Scientist: The target is a phage tail assembly chaperone from an unclassified Roseateles, or possibly one domain of it: MNKDQAPPIAFILGAALMNFTWTVNVPVPGQDQYQFAKLPLEFVQVDQAQLDKFRGIGLAEGEALPSDADIVRRVVVGWPDLKNAAGEPVPFSPEALEQLMLAPIVRSAIVATYMAAMSGGAARKNG

The starting antibody Fv has a heavy chain (HC) and a light chain (LC), each numbered sequentially: VH: EVQLVESGGGLVQPGGSLRLSCAASGFIFGLSEYHWVRQAPGKGLEWVGALDITGLKGYNSNLKSRFTISRDTSKNTVYLQMNSLRAEDTAVYYCARQDQAYRGNSFDYWGQGTLVTVSS VL: DIQMTQSPSSLSASVGDRVTITCRASESVGSFFSWYQQKPGKAPKLLIYNANNLESGVPSRFSGSGSGTDFTLTISSLQPEDFATYYCKQEYYDPITFGQGTKVEIK

Computed backbone of the complex, before any changes:
Amino acid sequence: MNKDQAPPIAFILGAALMNFTWTVNVPVPGQDQYQFAKLPLEFVQVDQAQLDKFRGIGLAEGEALPSDADIVRRVVVGWPDLKNAAGEPVPFSPEALEQLMLAPIVRSAIVATYMAAMSGGAARKNG
Amino acid sequence: EVQLVESGGGLVQPGGSLRLSCAASGFIFGLSEYHWVRQAPGKGLEWVGALDITGLKGYNSNLKSRFTISRDTSKNTVYLQMNSLRAEDTAVYYCARQDQAYRGNSFDYWGQGTLVTVSS
Amino acid sequence: DIQMTQSPSSLSASVGDRVTITCRASESVGSFFSWYQQKPGKAPKLLIYNANNLESGVPSRFSGSGSGTDFTLTISSLQPEDFATYYCKQEYYDPITFGQGTKVEIK
Repeated sequence: MNKDQAPPIAFILGAALMNFTWTVNVPVPGQDQYQFAKLPLEFVQVDQAQLDKFRGIGLAEGEALPSDADIVRRVVVGWPDLKNAAGEPVPFSPEALEQLMLAPIVRSAIVATYMAAMSGGAARKNG
Repeated sequence: EVQLVESGGGLVQPGGSLRLSCAASGFIFGLSEYHWVRQAPGKGLEWVGALDITGLKGYNSNLKSRFTISRDTSKNTVYLQMNSLRAEDTAVYYCARQDQAYRGNSFDYWGQGTLVTVSS
Repeated sequence: DIQMTQSPSSLSASVGDRVTITCRASESVGSFFSWYQQKPGKAPKLLIYNANNLESGVPSRFSGSGSGTDFTLTISSLQPEDFATYYCKQEYYDPITFGQGTKVEIK
């Protein structure tokens, strides 16, 4: 049970869904295997139609499948604790987000975590 | 109530294999990260490896060729497959949970542990 | 690998004493850091998460401080049930690593 106990939140039809902050395990190449670093990110929730489009469902005629980068830009709105090499805080900005995404493996890790969160923990492929 | 219950430990000869199980209950299985941690008799804690909510697996580099973590979501169970066992693998093996939420990045629940003894 | 070094390795103290245990990380781990208590024959128990947050059900005499590389666990007034081994852990970067432990014994 999570120790940060707030009162249960009643579902309210039509209200904006709450943002959530989850930690992404980001692969970093090591000597003989990938190692993983923690990257907490703040995410927005999207409605089912948009989530379907991330999976290629319900695209309009001529509409391209969103890339991993497109998904990250759409759903990541902040981070509580990102530091640069000098140990200094990096405030969230669209420019900083683009810097974070320079490595394709980082984009993929973020998308995988987001899609797992939005599915309630169900296996992404048949289990 | 959150529970983690390890099983599958026992006595095994060097070169043998064992599969440990960690049965989870009292929370949403797929929204947690699972870690195996071992403790040799009289020694400190050593991280063995982890499996996260996306299916990514990480291992202590000394163990990666011999140990494999997997899960069965239909049984709410995480496994540790240990092959080519050595005397230095003798330890109590714990399963620990980490919630993926930012505020839960620590090992907030641990099982009781299961003893693995590797002896000729 | 991020090495975690605890000090002291052991200490003897009396009930009511203030106890301080330190842990130094070989690289910055930010606030991805936790403290655990372990009694003989038992699994570790989480005391402090995110460097300085008290876990629910843990007595308020326990506190944690620090960030980056230098961390401290303090027990303000040692009680009989606090005689145990204490471990720090970094959770920032694989492999997850623990300090070697600090055994707190009755003087």

How does it sit?

Colleague: HC CDR3 runs along the target strand at Thr21 to Thr23, and LC CDR3 along the strand at Gln35 to Lys38. HC CDR2 rests against the helix bearing Ala112 to Ala116. All structures and outcomes here come from computation, not experiment.

Scientist: Which way would HC N105L with LC Y92F and Y93N move binding?

Colleague: Sharply downward, by prediction. In the CDR3 loops, HC Asn105 hydrogen-bonds to target Thr23, LC Tyr92 pairs backbones with Lys38, and LC Tyr93 lies against Val28 and Gln35 to Ala37. Leucine cannot form that side-chain bond and asparagine covers less surface, but the mutant has no reliable placement to confirm either explanation.

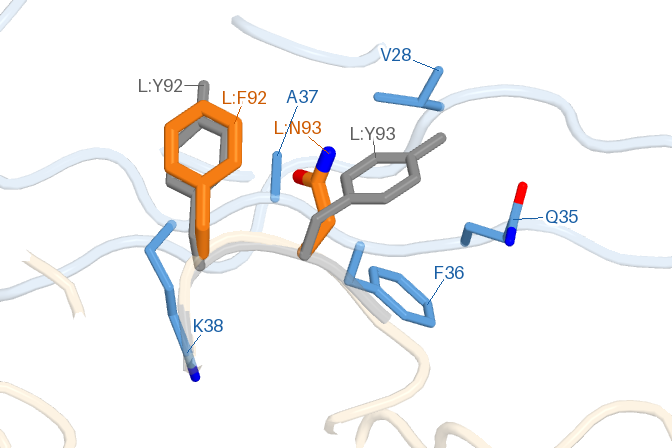
LC Y93N and Y92F overlaid on the earlier pose near target Val28 and Gln35 to Lys38, with old side chains gray, new ones orange and target residues blue. Here and below, any dashes link polar atoms that lie close in one sampled model; some don't hold up in repeat predictions, and the text doesn't count them.

Scientist: After HC D52I and LC D94L, how well does it bind?

Colleague: Probably less well. HC Asp52, in CDR2, hydrogen-bonds to target Asn25, and LC Asp94 to Gln35 and Phe36 through its backbone. The new pose is uncertain, though isoleucine could leave Asn25 short of a polar partner.

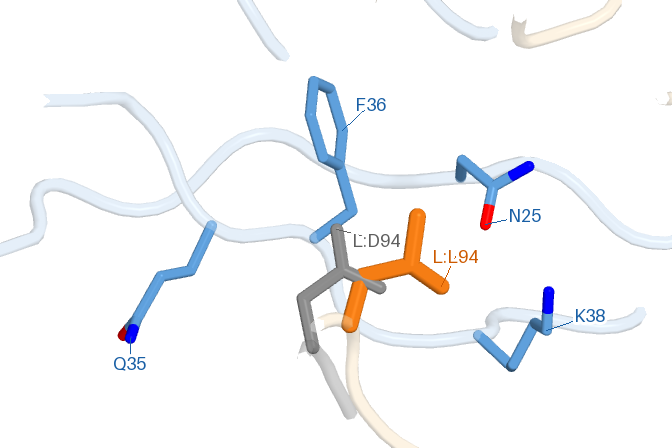
LC D94L with target Asn25, Gln35, Phe36 and Lys38.

Scientist: Do HC G58E and LC Y93F give the target a stronger partner than the reference, our best design so far?

Colleague: No, a much weaker one is predicted, with no dependable pose. HC Gly58, in CDR2, has no steady contact, but glutamate might strain its loop. Phenylalanine lacks the hydroxyl LC Tyr93 can offer target Gln35. Either substitution could be responsible.

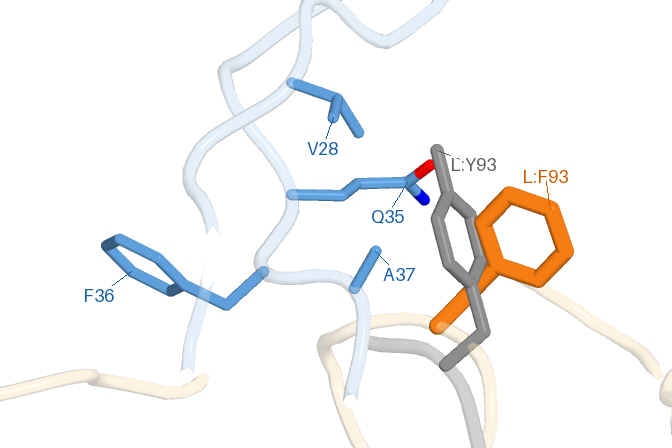
LC Y93F with target Val28 and Gln35 to Ala37.

Scientist: Predict the consequence of HC R97W, HC Y109W and LC Y93N for engagement.

Colleague: Probably far weaker engagement. Both HC positions, at the base of CDR3, lack steady target contacts, so tryptophans might disturb the loop's support. LC Tyr93 again loses its ring, and the pose is unresolved.

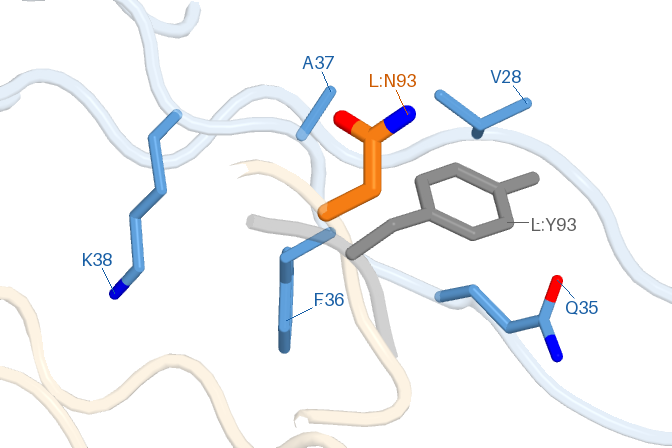
LC Y93N with target Val28 and Gln35 to Lys38.

Scientist: In what direction would HC Y59D and LC S56D shift binding?

Colleague: Steeply downward in the prediction. HC Tyr59's backbone bonds to target Gln33, while LC Ser56, in CDR2, has no steady contact. Aspartate could keep a backbone bond, so these contacts don't explain the loss, and no clear pose emerges.

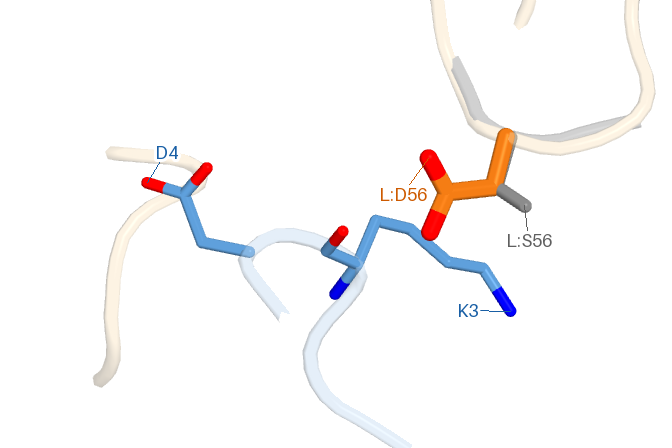
LC S56D overlaid on the earlier pose, with target Lys3 and Asp4.

Scientist: How well does it bind with HC Q98N, HC D99A and LC E91R?

Colleague: Probably far less well. Of these CDR3 residues, HC Gln98 and LC Glu91 graze target Lys38, and HC Asp99 has no steady contact. Arginine might repel that lysine, though the mutant cannot be placed confidently.

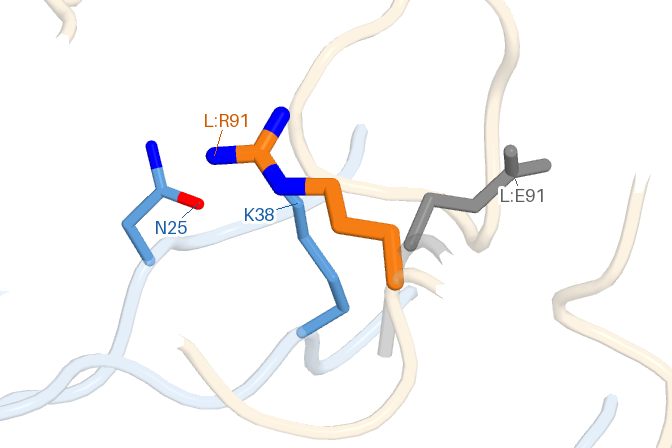
LC E91R overlaid on the earlier pose, with target Asn25 and Lys38.

Scientist: Could you check whether HC I53W and Y102V make a stronger partner?

Colleague: The forecast is a far weaker one, with a doubtful pose. Ile53, in CDR2, nestles against target Trp22 and Ala116, where tryptophan may be too bulky. Tyr102, in CDR3, pairs backbones with Thr21 and contacts Pro40 and Pro80, which valine might not reach.

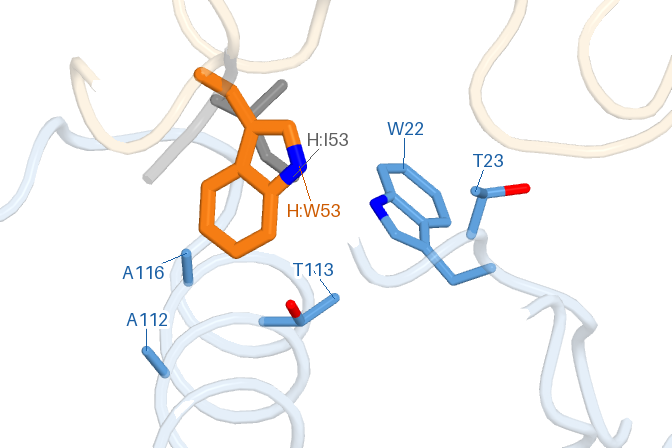
HC I53W with target Trp22, Thr23, Ala112, Thr113 and Ala116.

Scientist: What would HC Q100F and D108Y do to engagement?

Colleague: Probably weaken it greatly. In CDR3, Gln100 touches target Trp22 and hydrogen-bonds to Thr23's backbone, while Asp108 has no steady contact. A phenyl ring might crowd the strand, but there is no trustworthy pose to check.

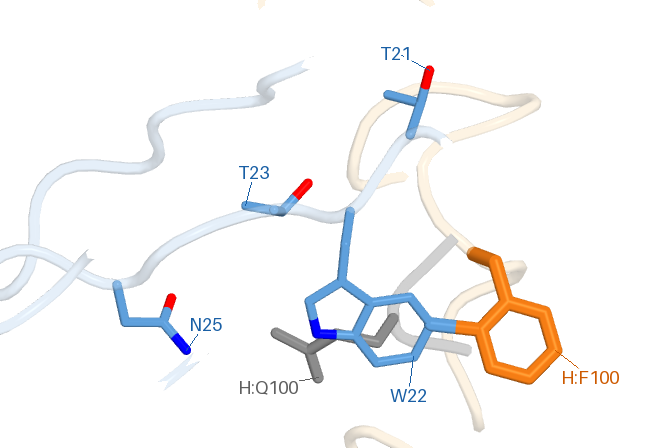
HC Q100F with target Thr21 to Thr23 and Asn25.

Scientist: Where would HC R103F and LC Y93I take binding?

Colleague: Upward, by prediction, so this mutant becomes the reference. HC Arg103, in CDR3, has no steady contact, and phenylalanine only brushes target Lys3. LC Ile93 keeps contact with Gln35 and Ala37, giving up Val28, Phe36 and the hydrogen bond to Gln35, so neither ring nor hydroxyl seems essential. New contacts join HC Ala101 to Trp22, LC Tyr92 to Ala37, and LC Asp94 to Phe36's backbone. Branched isoleucine may suit strand pairing, though the credit cannot be divided.

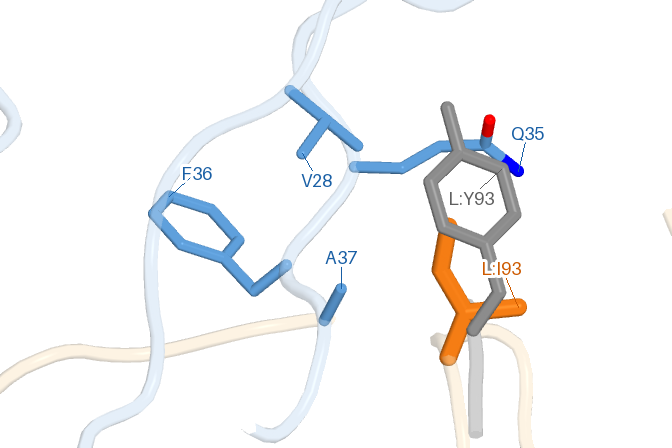
LC Y93I with target Val28 and Gln35 to Ala37.

Scientist: After HC E33L and T54L, how does it bind?

Colleague: Probably much less well than the reference. Glu33, in CDR1, forms a salt bridge with target Lys38 and a hydrogen bond with Asn25, both beyond leucine's chemistry. Thr54, in CDR2, meets helical Ala112 and Thr113, where room may be tight. The mutant finds no convincing pose.

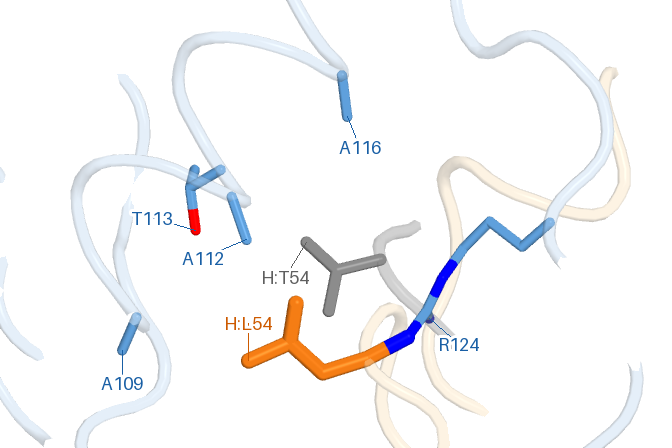
HC T54L with target Ala109, Ala112, Thr113 and Ala116.

Scientist: Would HC G30L and LC N52A give a stronger partner?

Colleague: No, a weaker one is expected. HC Gly30, in CDR1, skims target Gly121, whereas leucine makes no steady contact. Nor does either residue at LC 52, in CDR2. LC Tyr49 and Asn53 gain contacts at the target's N-terminus, which leaves the decline unexplained.

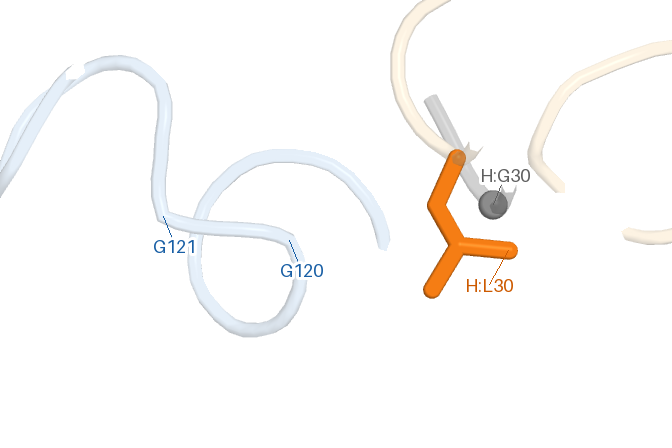
HC G30L with target Gly120 and Gly121.

Scientist: What do you predict for engagement with LC F32Y and I93A?

Colleague: Probably far weaker engagement, with an uncertain pose. Phe32, in CDR1, lies against target Lys38 and Pro40, where an added hydroxyl may fit poorly. Alanine would offer Gln35 and Ala37 less surface than Ile93.

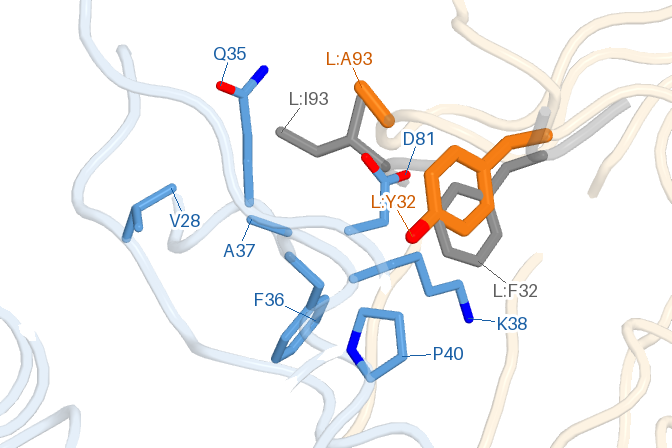
LC F32Y and I93A with target Gln35 to Lys38 and Pro40.

Scientist: How would HC G30L, Y102H and N105H move binding?

Colleague: Far downward, by prediction. Leu30 now rests on target Gly121, but His102 only grazes Thr21, losing tyrosine's backbone pairing and its contacts with Pro40 and Pro80. Position 105 trades a faint touch on Thr23 for one on Lys3. The lost pairing plausibly matters.

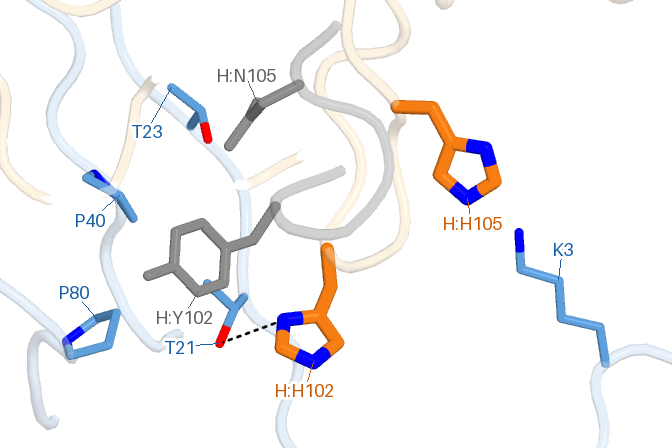
HC Y102H and N105H with target Lys3, Thr21, Thr23, Pro40 and Pro80.

Scientist: With HC Q100N and Y102G, how well does it bind?

Colleague: Probably better, and both carry into the new reference. Asn100 loses glutamine's side-chain bond to target Thr23, but keeps the backbone pairing and lies against Trp22 and Thr23. Gly102 gives up tyrosine's packing yet pairs with both Thr21 and Thr23, while HC Phe103 takes over at Pro80. Glycine may allow a backbone shape that valine and histidine disfavor, though its effect isn't isolated.

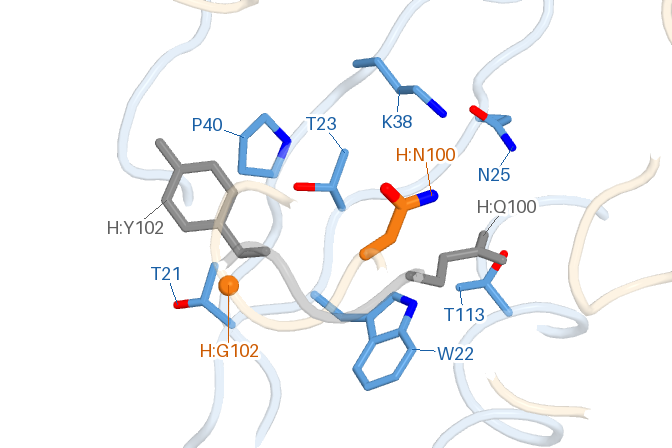
HC Y102G and Q100N with target Thr21 to Thr23 and Pro40.

Scientist: Could you check whether HC G30S, HC Y34F and LC D94T give a stronger partner?

Colleague: Yes, a stronger one is predicted, and all are kept. Neither HC CDR1 position has steady contacts before or after. LC Thr94 retains aspartate's hydrogen bonds to target Gln35 and Phe36, and its packing moves from Gln35 to Phe36. Threonine favors strands and, unlike leucine, has a hydrogen-bonding side chain, which may help. The pose also shifts: HC Tyr59 and Lys64 regain Gln33 and Asp32, while HC Ile53 and Asn100 leave Trp22.

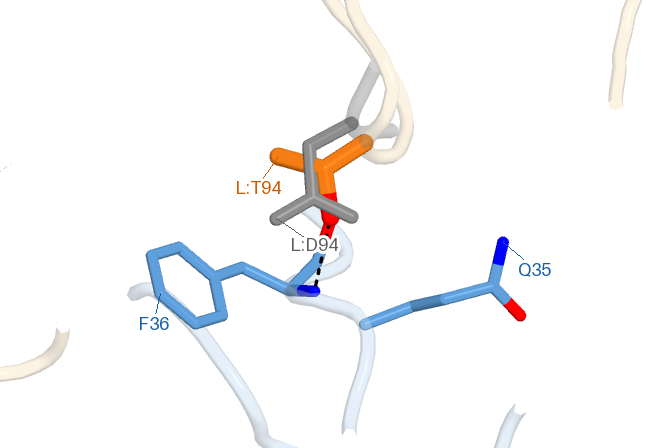
LC D94T with target Gln35 and Phe36.

Scientist: Which design is best overall?

Colleague: That last mutant, predicted to bind far better than the start, with a confidently modelled interface. It carries HC G30S, Y34F, Q100N, Y102G and R103F, plus LC Y93I and D94T: VH: EVQLVESGGGLVQPGGSLRLSCAASGFIFSLSEFHWVRQAPGKGLEWVGALDITGLKGYNSNLKSRFTISRDTSKNTVYLQMNSLRAEDTAVYYCARQDNAGFGNSFDYWGQGTLVTVSS VL: DIQMTQSPSSLSASVGDRVTITCRASESVGSFFSWYQQKPGKAPKLLIYNANNLESGVPSRFSGSGSGTDFTLTISSLQPEDFATYYCKQEYITPITFGQGTKVEIK

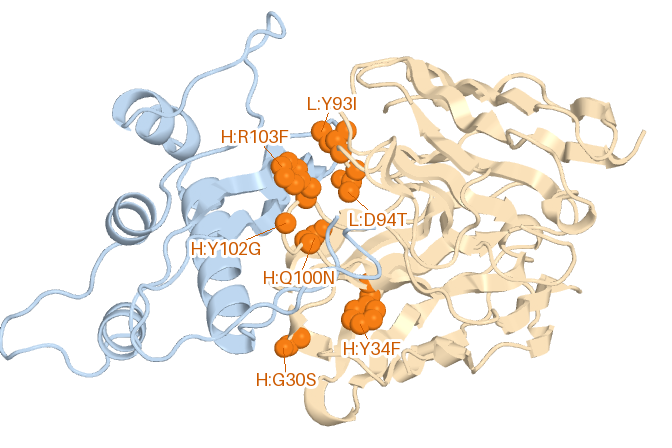
The final complex, target pale blue and binder pale orange, with side chains that differ from the start as orange spheres.

Scientist: So what does this target want?

Colleague: Substitutions come in groups, so individual preferences are inferences. The predictions favor backbone pairing along both target strands: compact HC Asn100 and Gly102 against Thr21 and Thr23, and LC Tyr92 with branched Ile93 and Thr94 against Gln35 to Lys38. They favor keeping acidic HC Glu33 and Asp52 at Asn25, with Glu33 also meeting Lys38. Phenylalanines at LC 32 and HC 103 cover Pro40, and modest HC Ile53 and Thr54 fit the helix. They argue against hydrophobic replacements for those acids, positive charge near Lys38, bulky rings at HC 53 or 100, and very small or short polar side chains at LC 93.